# Fitting a minibinder to the long helix of a KfrA protein

An arginine stands among the leucines of a long helix, bringing a positive charge to an otherwise greasy stretch. The helix belongs to our target, a KfrA N-terminal DNA-binding domain-containing protein from Burkholderiales.

Target sequence: MSSQTPAADLAREVEPAHSHPRTEAALQRLRQAMAQIEAEIEAHGGSYPYNHGRMTQSELCRRADVKKATLQNPVHKDTTRVEVMSWCDAINARLAQTRDAARLQLAASADASSAEPQSLLDQLASLQQRLDAAESLVEQLQVQNRQLRAQLGLD

Starting binder: MTKEEKKKALAKLMKKLEEIRESLKEAHKDMVKSFGSPQSKKDEKRFNRIYKEFYKQADKIKKVFKS

This is the structural model for those sequences.
Amino acid sequence: MSSQTPAADLAREVEPAHSHPRTEAALQRLRQAMAQIEAEIEAHGGSYPYNHGRMTQSELCRRADVKKATLQNPVHKDTTRVEVMSWCDAINARLAQTRDAARLQLAASADASSAEPQSLLDQLASLQQRLDAAESLVEQLQVQNRQLRAQLGLD
Amino acid sequence: MTKEEKKKALAKLMKKLEEIRESLKEAHKDMVKSFGSPQSKKDEKRFNRIYKEFYKQADKIKKVFKS
């Protein structure tokens, strides 16, 4: 089941590299953003701090600094676009698992004294998850700022 | 961007991010208090607006990191 490693798929450059050098740069940025997003989700305990906690093709393009129309180019329609769609689905499935776990925790906390509808509990869990993700992002950026200051010799 | 310009820009952007984070925490408290009432819809819109601002601010900071 390891025949589908993303790195092996990304190493094929024979045909596309010949025809569209700027397109290859955009594909590289997309794949770099995908890896960065995966690392960020793991660092945030399974949450995504942007785009209301959801992954879309538009959000990936935003993070990669790539126009979404690039994915709709006929040259890439059956390859890169499919890869991105599958990746977004996998990411969103992972993010949903985090929301479901948070919802169950919140429901346990709201125990026998509450008869709130399930949709209200989902809303509360989503709200808390987004606040927690924002707090985690602040901490991440503070760390990165300190590291950059040290790298630049400004401490 | 020079090293000193980057330092000054990041200091201002990080301070603003923390201010928006505090606004987001207040919007969260208001949303929780009004939950289940008609007011909750206005409070949710406010929270979402501030969350979008937080998101934009984080992006500005990341751009300076890369500059």

The 67-residue binder lays two helices, joined by a loop, along the target from Leu120 to Leu154, passing that arginine, Arg130. Every structure and binding outcome here is computed, not measured. Each candidate carries script-chosen edits to the template, the best binder so far.

## The hydrophobic middle and its charged edges

The first candidate is F54I, at a helix 2 phenylalanine resting against the target's Ala134, Leu137 and Val138. Predicted binding is weaker. Isoleucine keeps only Val138, and the binder sits differently. The smaller, branched side chain probably cannot span the patch the ring covers.

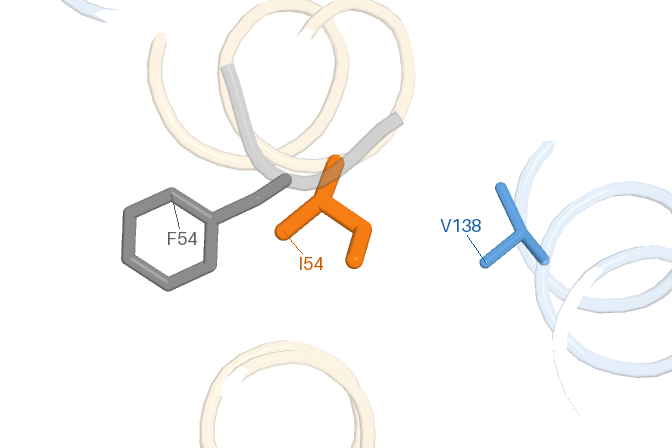
F54I beside target Val138, with the old binder overlaid on the new pose, the old side chain gray, the new one orange and target residues blue. Dashes in these pictures mark polar contacts in a single prediction; the text counts only contacts that most of the models share.

In K3E+D59E, the binder's Lys3 touches target Leu152, and its Asp59 forms a salt bridge with target Arg62. The pair is inferior by the score, and no reliable pose emerges. Reversing a charge or lengthening the bridging acid could be responsible.

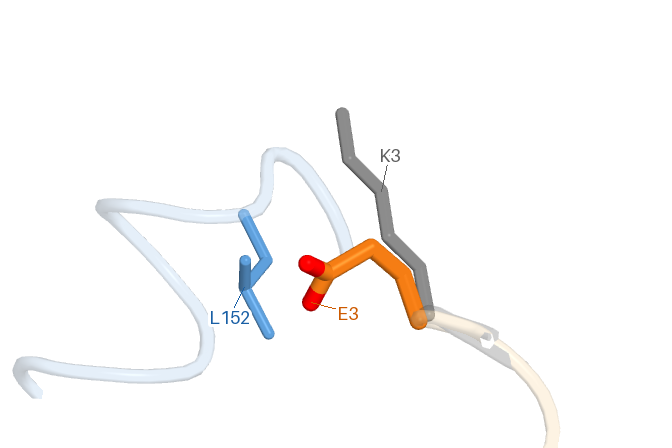
K3E and target Leu152, with the variant overlaid on the earlier pose.

E18A+K62D replaces binder Glu18, hydrogen-bonded to target Gln142, and binder Lys62, which lies against target Tyr50 and Leu141 near Arg63. This is expected to hurt, and the binder's placement becomes uncertain. Alanine cannot make the hydrogen bond, and aspartate lacks lysine's long nonpolar stem, so either may matter.

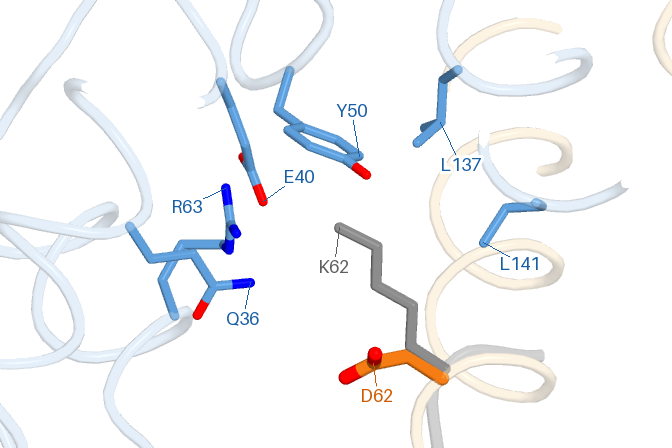
K62D with target Tyr50, Arg63, Leu137 and Leu141 among the residues shown.

## Helix 1, from the Leu141 patch to the loop

M14F changes a methionine that meets the target's Leu141 and Gln142. Predicted binding is stronger, and this becomes the template. Phenylalanine keeps both partners and adds Asn145, probably because a broad ring covers more of the helix. Elsewhere, binder Lys3 gains a hydrogen bond to the backbone of target Leu152, while binder Tyr55 loses its bonds to target Glu59 and Arg62.

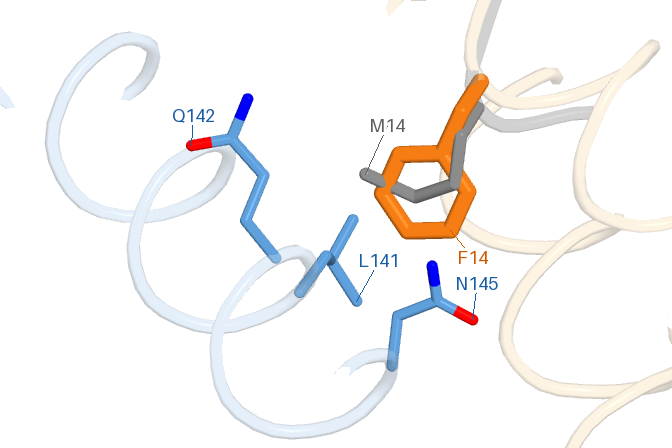
M14F with target Leu141, Gln142 and Asn145.

Next comes L17A+F54R. Binder Leu17 only grazes target Val138 and Leu141, while Phe54 covers the target's Ala134 patch. The candidate is far inferior by the score and has no dependable pose. A charge on that nonpolar surface is a likely cause, though shrinking Leu17 could also loosen the binder's core.

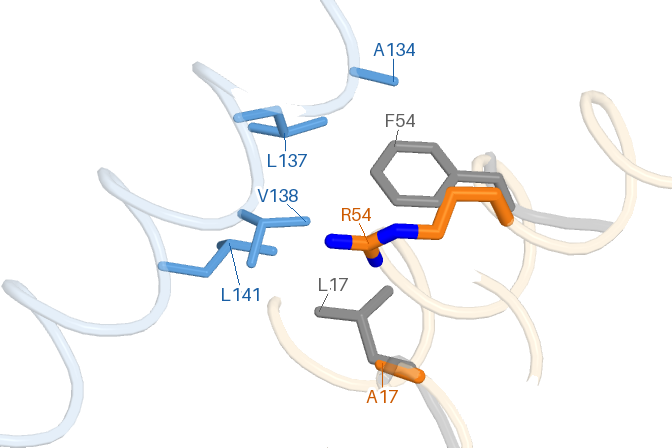
L17A+F54R overlaid on the earlier pose, with target Ala134, Leu137, Val138 and Leu141.

K6E+F14K alters a lysine brushing target Leu148 and Leu152, along with the new ring over Leu141, Gln142 and Asn145. Predicted binding is much weaker, with no trustworthy placement. Lysine plausibly suits the Leu141 patch less than methionine or phenylalanine does, but its effect cannot be separated from K6E.

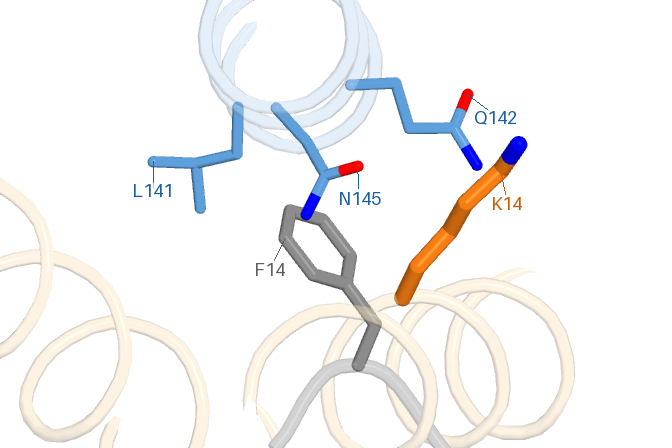
F14K with target Leu141, Gln142 and Asn145.

At the loop end, M31T+F35A shrinks a methionine touching target Leu127 and a phenylalanine against target Leu120, Gln123 and Leu124. The pair is expected to help and joins M14F in the template. Thr31 still reaches Leu127, Ala35 only skims the other two leucines, and binder Glu44 gains a hydrogen bond to Gln123. Less bulk may let this end settle better, although neither edit can claim the credit alone.

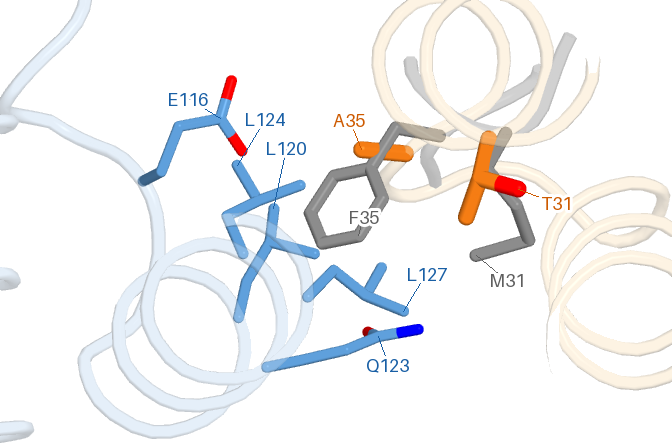
M31T+F35A with target Glu116, Leu120, Gln123, Leu124 and Leu127.

## The surface around Arg130

F47L+F54V exchanges two helix 2 rings: Phe47, against target Leu127 and Arg130, and Phe54, over target Ala134, Leu137 and Val138. Predicted binding is far weaker. The pose shifts, Leu47 trades Leu127 for Leu131, and Val54 retains only Val138. Binder Phe14 also loses target Leu141. The echo of F54I suggests that position 54 needs breadth as well as hydrophobicity.

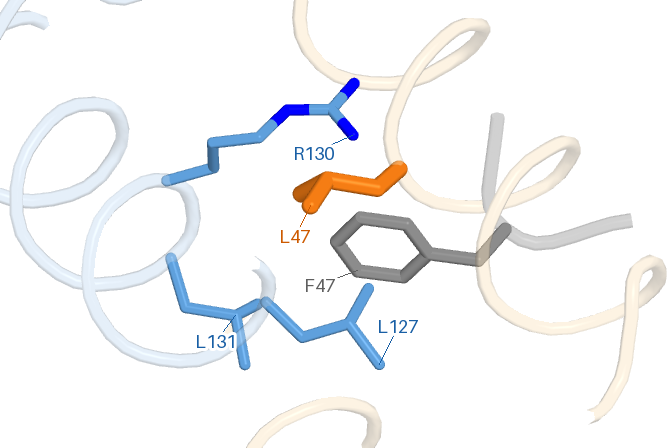
F47L with target Leu127, Arg130 and Leu131.

F47W+K62I edits the same Phe47, plus a lysine that now hydrogen-bonds to target Tyr50 and touches Leu141. The result is about level by the score, so the template stays. Tryptophan keeps the target's Leu127 and Arg130, and isoleucine contacts Tyr50 and Leu141 without the hydrogen bond. Preserved nonpolar contact may explain the tolerance.

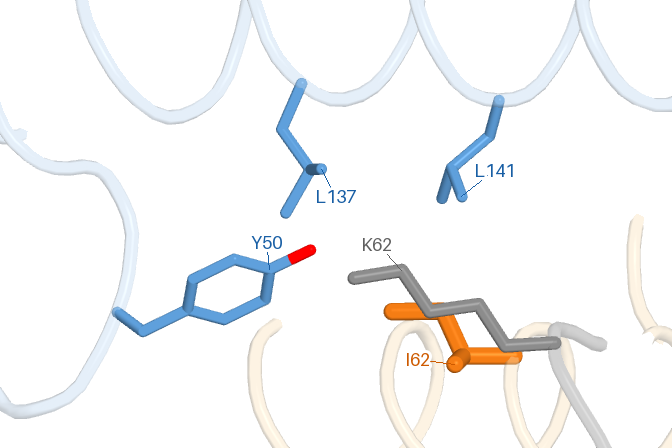
K62I with target Tyr50, Leu137 and Leu141.

T31M+Y51L changes the threonine at target Leu127 and a tyrosine that leans on target Arg130 while hydrogen-bonding to the backbone of Pro49. Predicted binding hardly moves, and neither edit is kept. Met31 touches Leu127, and Leu51 keeps Arg130 but loses the backbone bond. The binder's Glu44 also loses its bond to target Gln123, so both bonds appear dispensable here.

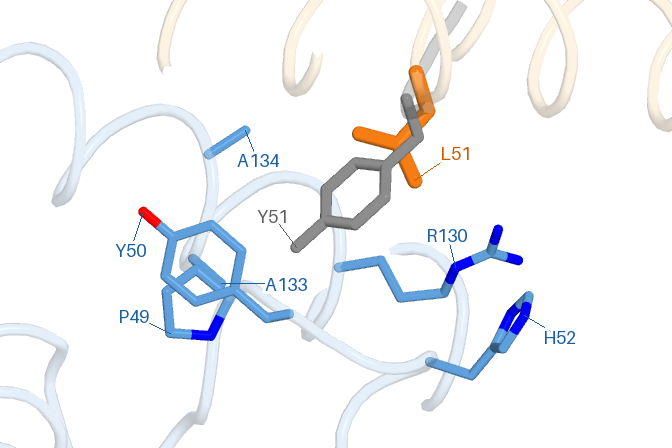
Y51L with target Pro49, Arg130 and neighboring residues.

F14M+Y51R edits that tyrosine together with the ring spanning target Leu141, Gln142 and Asn145. The pair is expected to make little difference and is not carried forward. Met14 gives up Asn145, Arg51 lies along target Arg130, and binder Glu44 and Phe65 pick up target Leu127 and Leu141, respectively. Since M14F was favorable alone, Y51R may be offsetting its reversal.

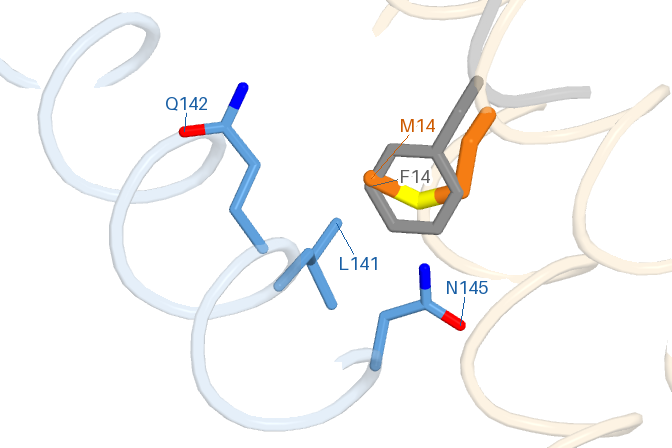
F14M with target Leu141, Gln142 and Asn145.

In L24W+N48H, binder Leu24 rests on target Leu131, and binder Asn48 touches His52 and hydrogen-bonds to Arg130 on the target. The candidate is expected to hurt badly. Trp24 leaves Leu131 for Arg130 and Ala134, while His48 makes only glancing contact with Arg130. Crowding by the large ring, the missing hydrogen bond or both could explain it.

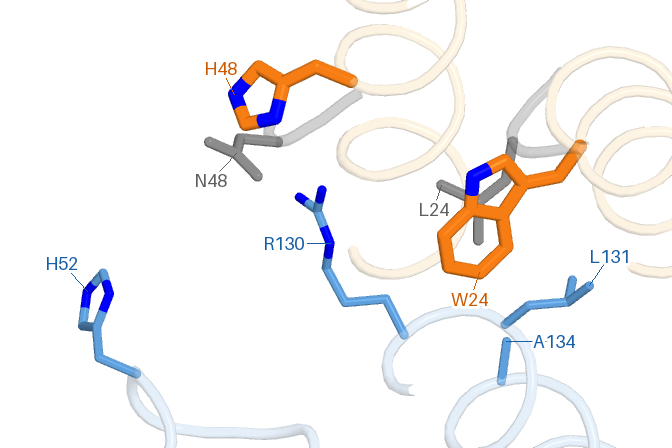
L24W+N48H with target His52, Arg130, Leu131 and Ala134.

K25R+Y51R pairs a lysine just within reach of target Leu131 and Glu135 with the tyrosine at target Pro49 and Arg130. It is superior by the score, and both edits enter the template. Arg25 forms a salt bridge with Glu135, Arg51 lies against Arg130 despite their like charges, and binder Glu44 gains contact with target Leu127. The bridge is an appealing explanation, but neither edit is tested alone.

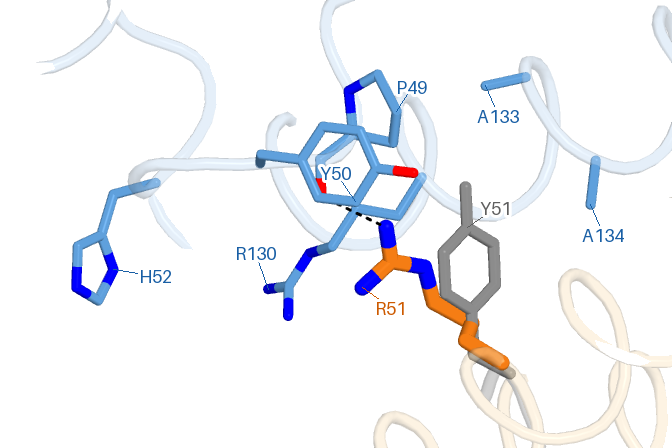
Y51R with target Pro49, Tyr50, His52, Arg130, Ala133 and Ala134.

## The ends and rim of the interface

L10Y+S40T concerns two marginal contacts: binder Leu10 near target Asn145 and Leu148, and binder Ser40 near target Gln123. Predicted binding is much weaker. Tyr10 adds only a faint touch of Arg149, and Thr40 stays marginal. Binder Val32 and Glu44 lose target Leu124 and Leu127, respectively, but the contacts do not clearly explain so large a drop.

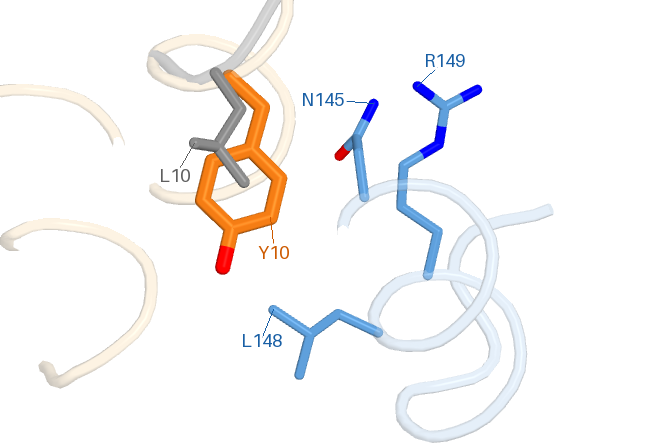
L10Y with target Asn145, Leu148 and Arg149, the old binder overlaid on the new pose.

K3R+R51E changes the lysine that touches target Leu152 and bonds to its backbone, plus the arginine alongside target Arg130. Predicted binding is essentially unchanged, and the template stands. Arg3 preserves both interactions. Glu51 hydrogen-bonds to target His52 and forms a salt bridge with Arg130, but binder Glu44 loses its own bridge to that arginine. One ion pair may simply replace another.

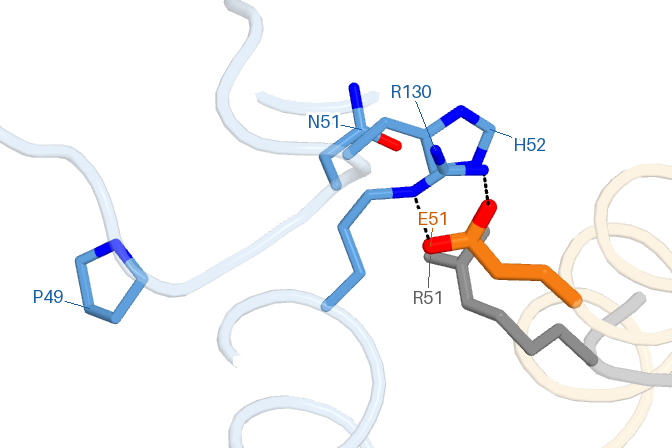
R51E with target Pro49, Asn51, His52 and Arg130.

E4R+A35G edits a glutamate brushing target Leu154 and the loop alanine skimming target Leu120 and Leu124. The candidate is far inferior by the score. The pose changes, with Arg4 now near Leu120 and Gly35 near Leu152, suggesting that the binder has turned end for end. Either the charge reversal or a more flexible loop might be involved.

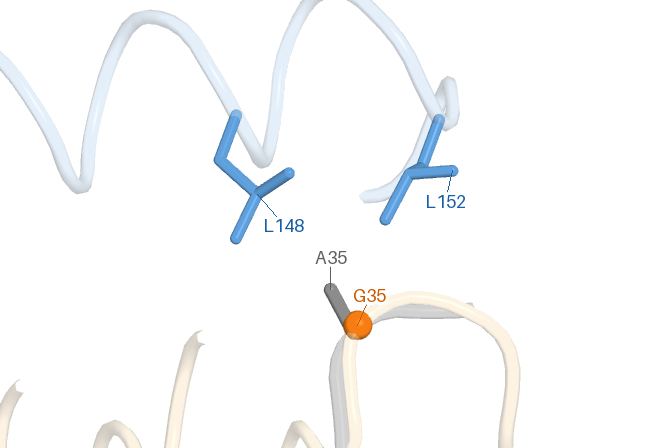
A35G with target Leu148 and Leu152, the old binder overlaid on the new pose.

R51M+F65W replaces the arginine beside target Arg130 and a phenylalanine against target Gln144, Asn145 and Leu148. This is expected to hurt. Met51 touches Arg130 and Ala134, and Trp65 adds Leu141. However, binder Ile61 loses Leu141, and binder Glu44 loses both Leu127 and its bridge to Arg130. The larger ring may displace its neighbor, though the methionine could also contribute.

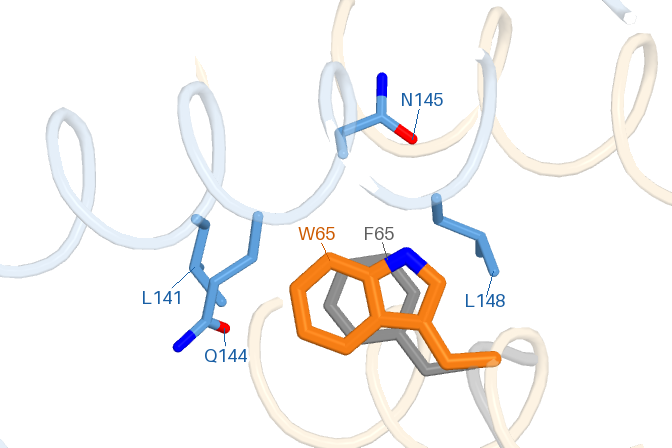
F65W with target Leu141, Gln144, Asn145 and Leu148, the old binder overlaid on the new pose.

## The whole interface

The best design is the template carrying M14F+K25R+M31T+F35A+Y51R. Its predicted binding is far stronger than the starting binder's, and its interface is modelled with confidence.

Final sequence: MTKEEKKKALAKLFKKLEEIRESLREAHKDTVKSAGSPQSKKDEKRFNRIRKEFYKQADKIKKVFKS

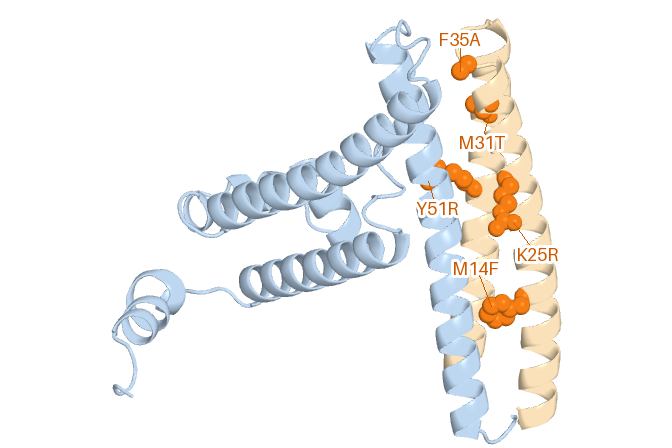
The final complex, with the target pale blue, the binder pale orange and the side chains changed from the start as orange spheres.

The predictions favor broad hydrophobic side chains along the target helix. The clearest cases, each backed by a single edit, are binder Phe54 over Ala134, Leu137 and Val138, and binder Phe14 over Leu141, Gln142 and Asn145. Paired edits also support an aromatic ring at 47 beside target Leu127, leucine at 24 against Leu131, and phenylalanine at 65 near Leu148.

Around that strip, the favored design places Arg21 and Arg25 against target Glu135, Glu44 and Asn48 against target Arg130, and Glu18 against target Gln142. Binder position 51 accepts varied chemistry, including either charge, and the loop end fares well with the modest Thr31 and Ala35.

The predictions argue against smaller side chains at 54 and charges at 14 or 54. With less certainty, because these edits come in pairs, they also discourage extra bulk at 10, 24 or 65, aspartate at 62 and glycine at 35.